# Minibinder designs against a Bacillales DUF2019 protein

The target is a DUF2019 domain-containing protein from Bacillales.

Target sequence: MKNDELIEEYVSLIIEQGKAFEDANDKLNNKLDSRAEKIFEKISKSNQLKKMIMYLNHENDYVKFAVASKVYSFEPELSKEALKKVADGDSLLKMVVEITLNEINN

Starting binder: MSKPISKEELDEIYQEVLKEVEEKFKDFPEEEKEMVKEYLRLVFRYIAKLPPEERNEKLEEFLEILDYHYDGGSPAAIIRLFRQGMTIIKSVQ

Here is the predicted structure of the unmutated complex.
């Protein structure tokens, strides 16, 4: 799979996973998570982690949060900015991200 | 505006939530249960530090998310979100 195709597949799975979360669809959420993590392993092994940084600006809050969790260690300022936008949003993620921000800012 | 929840009342609710985690996540790996308990500790500590007029609403918001997913059959989904948060927190430490 081409470099960009792996990351785009990962992002697509995270978007679907976010919808499954909002629908409380545990079986689908588990399936999507397993697939997304397998794709992430391929991204990591192919040395494409830094290409994920641009997805901190993705419009989907689940994508912002998931990507931030993967790139925070080497791109903390952009990740923190993405997390702030999630915390200001309306998603079900808001509370989880508010807690996360409180801990990293203190 | 209702009376702000006390620190003692928050602690009682926290202990009840911990008991539910042990029961509902009984079949999950111990590592995952410990991670959930640690994140819950951070949640309740955060709520305790909020301005009084915000505490009750934030607590209700959190418990509603838990009830929707926890009793609705998505405990694994909650674990994954808490894990994402903990991964970021540990990156700073």

All structures here are computed, so every effect on binding is a prediction rather than a measurement.

## 1. p.His69Tyr

Binder His69, in helix 3, rests against target Phe21. Carrying p.His69Tyr, the binder is predicted to bind like the starting design, which remains the incumbent. Tyr69 also meets Phe21, while binder Ile78 loses touch with it. One ring apparently substitutes for another.

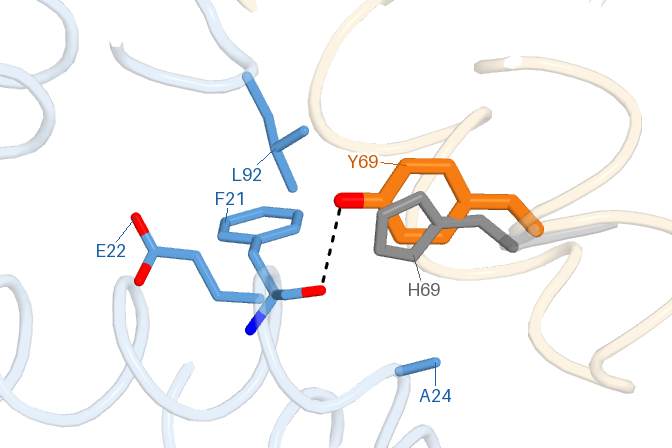
p.His69Tyr beside target Phe21 and Ala24, with the old side chain gray, the new one orange and target residues blue. Only one of the repeated predictions is pictured each time, with dashes for its possible hydrogen bonds; only those that persist from model to model count as bonds in the text.

## 2. p.Leu81Arg

Binder Leu81, in helix 4, nestles among target Phe21, Phe65 and Leu93. With p.Leu81Arg, the modeled interaction is essentially undisturbed, and the incumbent stays. Arg81 trades Phe65 for target Tyr62; its long aliphatic stem may stand in for leucine.

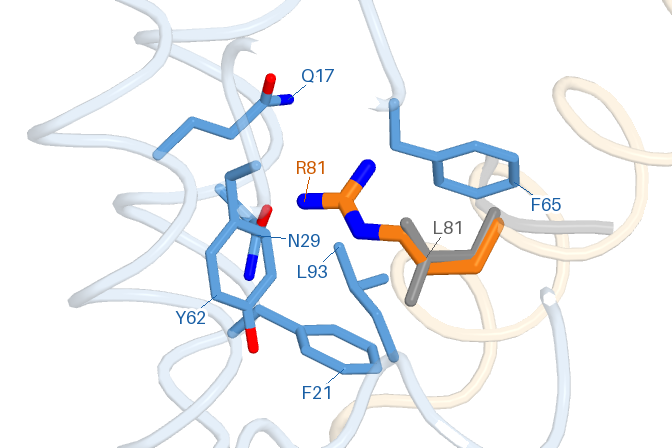
p.Leu81Arg with target Phe21, Tyr62, Phe65 and Leu93.

## 3. p.Ile47Lys and p.Gly85Glu

Binder Ile47 (helix 2) has no lasting target contact, and Gly85 (helix 4) grazes target Phe65 and Thr100. Checked in silico, the pair looks like a major downgrade and is dropped. Lys47 stays off the target. Glu85 presses on Thr100, and binder Tyr39 loses its hydrogen bonds to target Thr100 and Val96. Crowding by glutamate is plausible, but lysine could also unsettle the binder's fold.

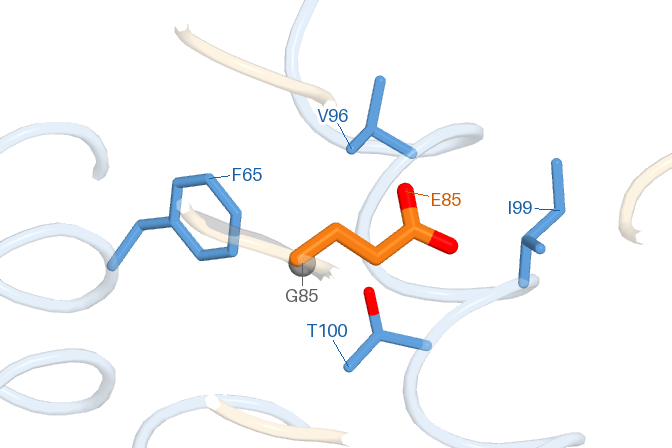
p.Gly85Glu with target Phe65, Val96 and Thr100.

## 4. p.Val43Glu and p.Val92Phe

Binder Val43 (helix 2) touches target Ile99, and Val92 (helix 4) touches target Tyr72 and Ile104. Predicted binding after these changes is weaker, so neither is kept. Glu43 still meets Ile99, while Phe92 retains only Ile104. Either charge against a nonpolar side chain or a poorly fitting ring could be responsible.

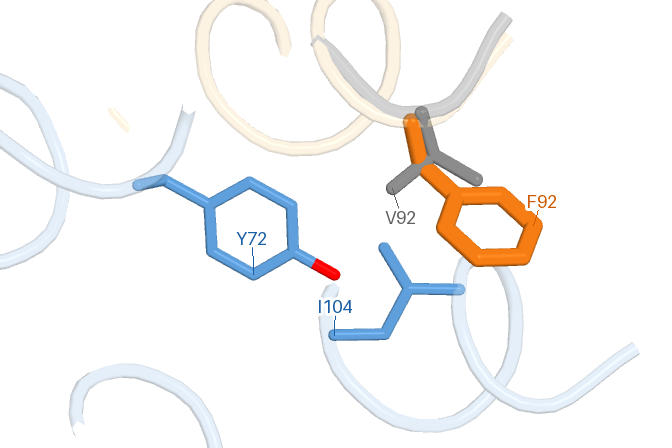
p.Val92Phe with target Tyr72 and Ile104.

## 5. p.Tyr39Glu and p.Leu42Glu

In helix 2, binder Tyr39 lies against target Val96 and Ile99, hydrogen-bonding to Thr100 and the Val96 backbone; binder Leu42 touches target Glu103. The computed outcome is a large loss of binding, and the incumbent stands. Glu39 makes no stable contact, and Glu42 puts negative charge near Glu103. Lost anchoring and repulsion may both contribute.

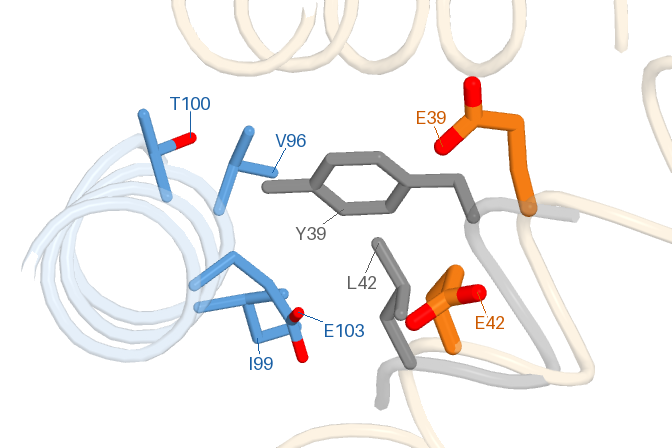
p.Tyr39Glu and p.Leu42Glu with target Val96, Ile99, Thr100 and Glu103.

## 6. p.Leu81Met

This design revisits binder Leu81, which contacts target Phe21, Phe65 and Leu93. With p.Leu81Met, predicted binding stays put, as does the incumbent. Met81 exchanges Phe65 for target Val96, suggesting that this hydrophobic patch accommodates different side-chain shapes.

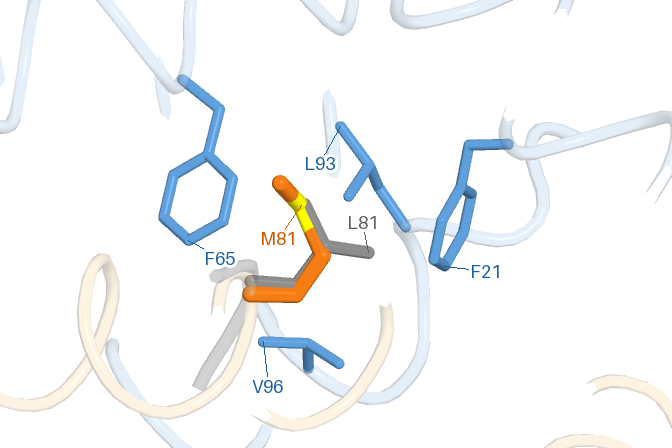
p.Leu81Met with target Phe21, Phe65, Leu93 and Val96.

## 7. p.Val43Glu

Binder Val43, which leans on target Ile99, now changes alone. Carrying p.Val43Glu, the binder is expected to bind worse than the incumbent, which is retained. Glu43 keeps the contact, but binder Tyr39 loses its bond to the target Val96 backbone. A carboxylate probably sheds water here without gaining a polar partner. This change could by itself account for design 4.

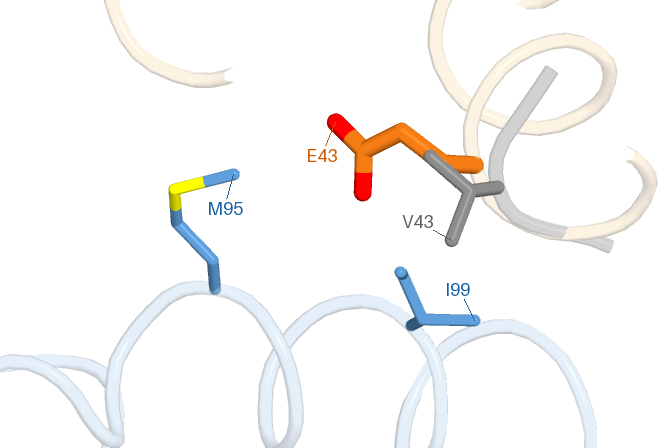
p.Val43Glu with target Met95 and Ile99.

## 8. p.His69Tyr and p.Ser74Ala

Binder His69 touches target Phe21. Binder Ser74, in the loop before helix 4, contacts target Ala24 and Asp26 and hydrogen-bonds to the Ala24 backbone. Due to these changes, the modeled interaction is reinforced, and this design becomes the incumbent.

Tyr69 bonds to the Phe21 backbone and reaches Ala24. Ala74 keeps its neighbors without serine's hydrogen bond, while the backbone of binder Ala76 gains a bond to Asp26, perhaps because the loop settles differently. Since p.His69Tyr alone is neutral, the gain seems to need p.Ser74Ala, by itself or in combination.

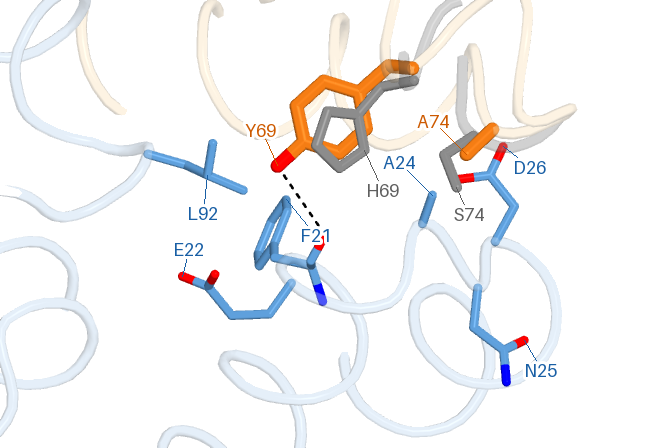
p.His69Tyr and p.Ser74Ala with target Phe21, Ala24 and Asp26.

## 9. p.Ala74Arg and p.Val92Trp

Binder Ala74 sits against target Ala24 and Asp26, and binder Val92 against target Tyr72 and Ile104. Checked in silico, this looks like a severe downgrade and is discarded. Trp92 adds contacts with target Pro76 and Lys80 and a bond to the Ile104 backbone. Arg74, however, only brushes Asp26, which loses its bonds to the binder backbone at Ala76 and Ala77. Loop disruption may be the cost, though tryptophan's bulk cannot be excluded.

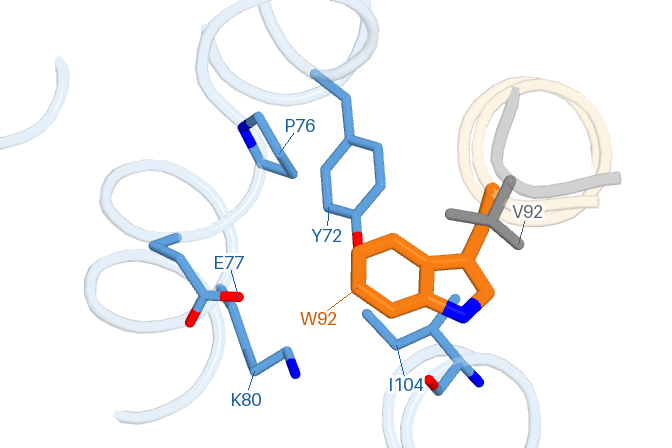
p.Val92Trp with target Tyr72, Pro76, Lys80 and Ile104.

## 10. p.Tyr46Gln

Binder Tyr46, in helix 2, lies across target Met95, Ile99 and Asn102. Predicted binding after p.Tyr46Gln is stronger, making this the new incumbent. Gln46 still touches Ile99 and Asn102, and it hydrogen-bonds to target Asn102, Glu103 and the Ile99 backbone. Its amide, both donor and acceptor, probably suits this polar edge better than an aromatic ring does.

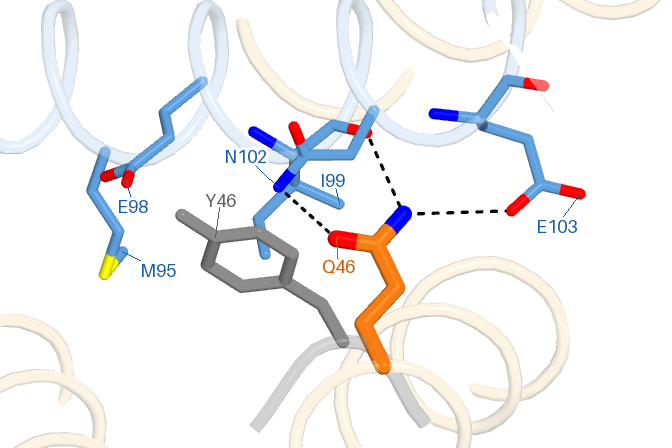
p.Tyr46Gln with target Ile99, Asn102 and Glu103.

## 11. p.Ile89Ala

Binder Ile89, in helix 4, contacts target Thr100 and Glu103. The outcome of p.Ile89Ala is a large predicted loss of binding, so isoleucine stays. Ala89 reaches only Glu103, and binder Tyr39 loses its bonds to target Val96 and Thr100. Isoleucine's bulk likely fills space and supports the neighboring hydrogen bonds.

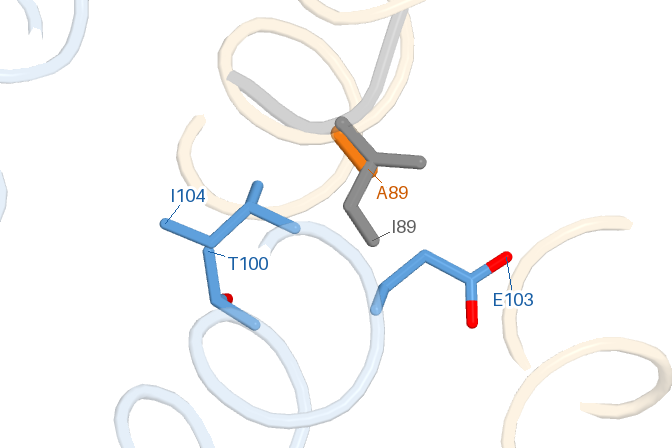
p.Ile89Ala with target Thr100, Glu103 and Ile104.

## 12. p.Arg80Asn

Binder Arg80, in helix 4, touches target Phe21, hydrogen-bonds to Asn29 and Asn30, and forms a salt bridge with Asp33. With p.Arg80Asn, computed binding holds steady, and the incumbent remains. Asn80 keeps Phe21 and the hydrogen bonds but loses the salt bridge, which therefore seems to add little.

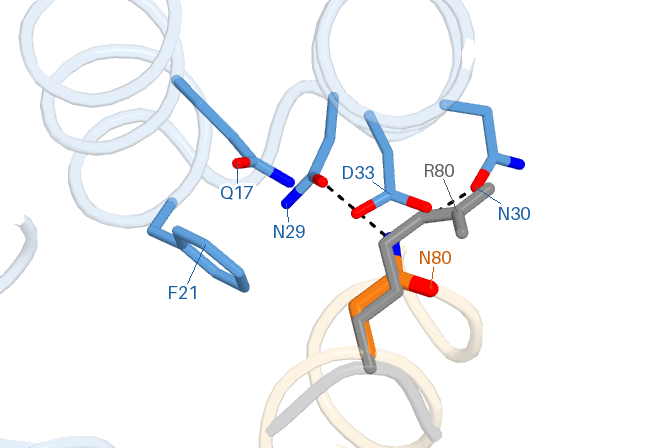
p.Arg80Asn with target Phe21, Asn29, Asn30 and Asp33.

## 13. p.Lys58Phe

Binder Lys58, in helix 3, forms a salt bridge with target Glu98. Carrying p.Lys58Phe, the binder is predicted to bind like the incumbent, so lysine is kept. Phe58 instead rests on target Met95 and Ile99. Nonpolar contact may roughly repay the lost charge pair.

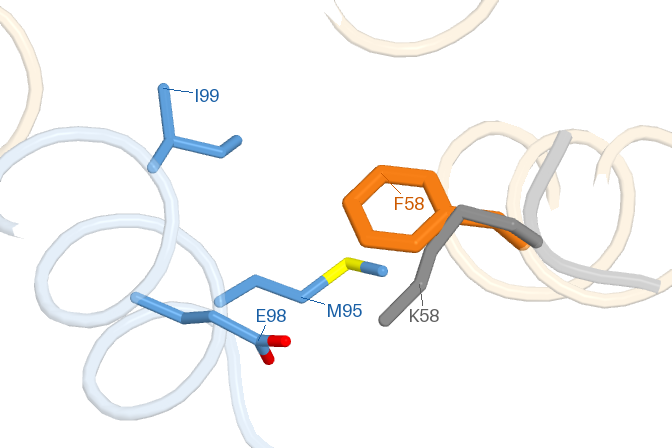
p.Lys58Phe with target Met95, Glu98 and Ile99.

## 14. p.Pro75Asn and p.Ile78Met

Early in helix 4, binder Pro75 and Ile78 skim target Asp26 and Leu92, respectively. Due to these changes, the modeled interaction is badly undermined, and both are dropped. The Asn75 backbone bonds to Asp26, and Met78 grazes target Phe21. Elsewhere, some contacts form and others break, without clearly explaining the loss. Proline's rigidity may matter at the helix start, but neither change is tested alone.

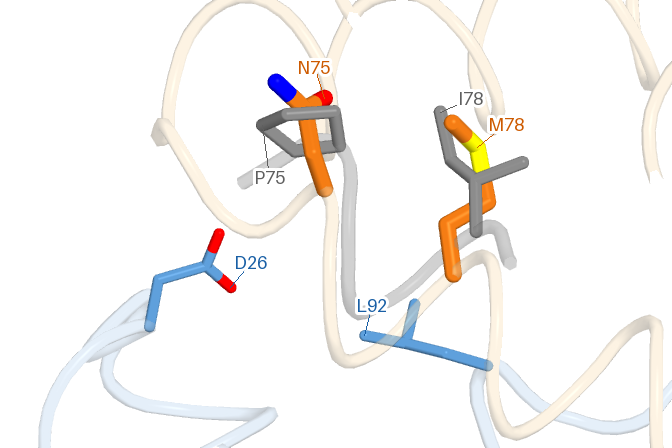
p.Pro75Asn and p.Ile78Met with target Asp26 and Leu92.

## 15. p.Arg80Asn and p.Gln84Thr

Binder Arg80 engages target Phe21, Asn29, Asn30 and Asp33; Gln84, a helical turn later, touches target Phe65, Ala66 and Ser69. Checked in silico, the pair looks like a wash and is not adopted. Asn80 behaves as in design 12, and the shorter Thr84 keeps only Phe65, suggesting that glutamine's other contacts are dispensable.

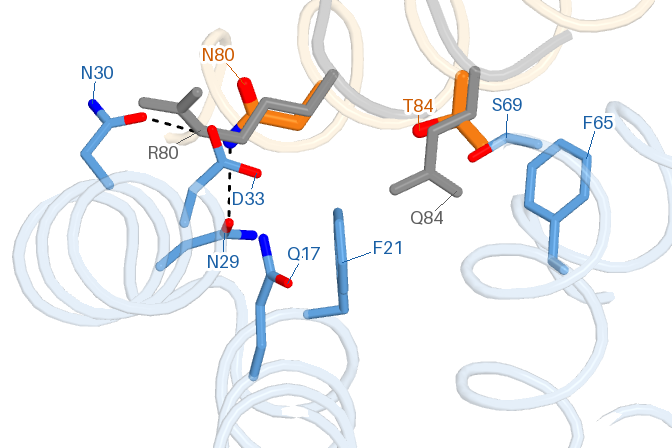
p.Arg80Asn and p.Gln84Thr with target Asn29, Asn30, Phe65 and Ser69.

## 16. p.Arg80Leu

Here leucine replaces binder Arg80, the polar partner of target Asn29, Asn30 and Asp33. Predicted binding after p.Arg80Leu is about the same, leaving the incumbent in place. Leu80 touches target Phe21 and Asp33 without polar bonds. Contact with Phe21, shared by every residue tried here, may matter more than those bonds.

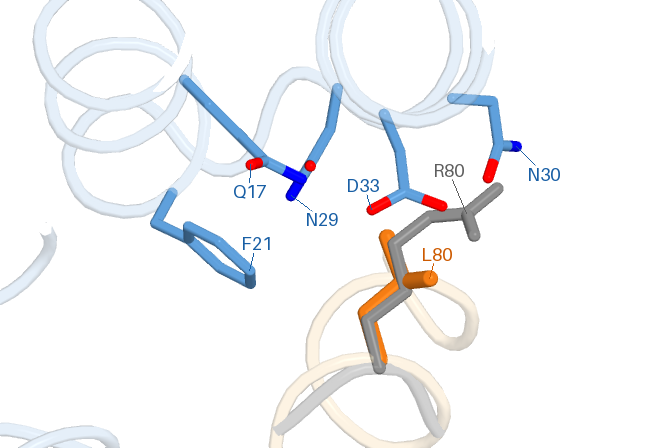
p.Arg80Leu with target Phe21, Asn29, Asn30 and Asp33.

## The best design

Design 10 is the best overall, carrying p.Tyr46Gln, p.His69Tyr and p.Ser74Ala. It is predicted to bind far better than the starting binder, and its interface is modeled with confidence.

Final binder: MSKPISKEELDEIYQEVLKEVEEKFKDFPEEEKEMVKEYLRLVFRQIAKLPPEERNEKLEEFLEILDYYYDGGAPAAIIRLFRQGMTIIKSVQ

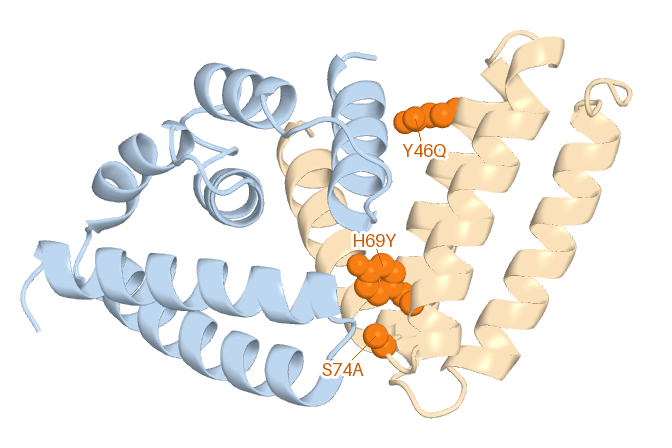
The final complex, with the target pale blue, the binder pale orange and side chains that differ from the start as orange spheres.

## What this target wants from a binder

The predictions favor close, largely nonpolar packing on the target helix bearing Val96, Ile99 and Thr100. Binder Tyr39 supplies a ring and hydrogen bonds, Val43 a small hydrophobe and Ile89 bulk, while Gln46 offers an amide to target Asn102 and Glu103. Around target Phe21, Ala24 and Asp26, the models favor binder Tyr69 together with a small Ala74, with the nearby backbone bonding to Asp26.

Binder Leu81, Ile88 and Val92 extend the hydrophobic face, although position 81 also accepts methionine or arginine and Ile88 is untested. Binder positions 58, 80 and 84 tolerate the replacements tried, without predicted gain.

The predictions argue against glutamate at binder position 43 and alanine at 89. On the less certain evidence of paired changes, they also discourage acids at 39, 42 and 85, lysine at 47, large residues at 74 and 92, and replacing Pro75 and Ile78 together.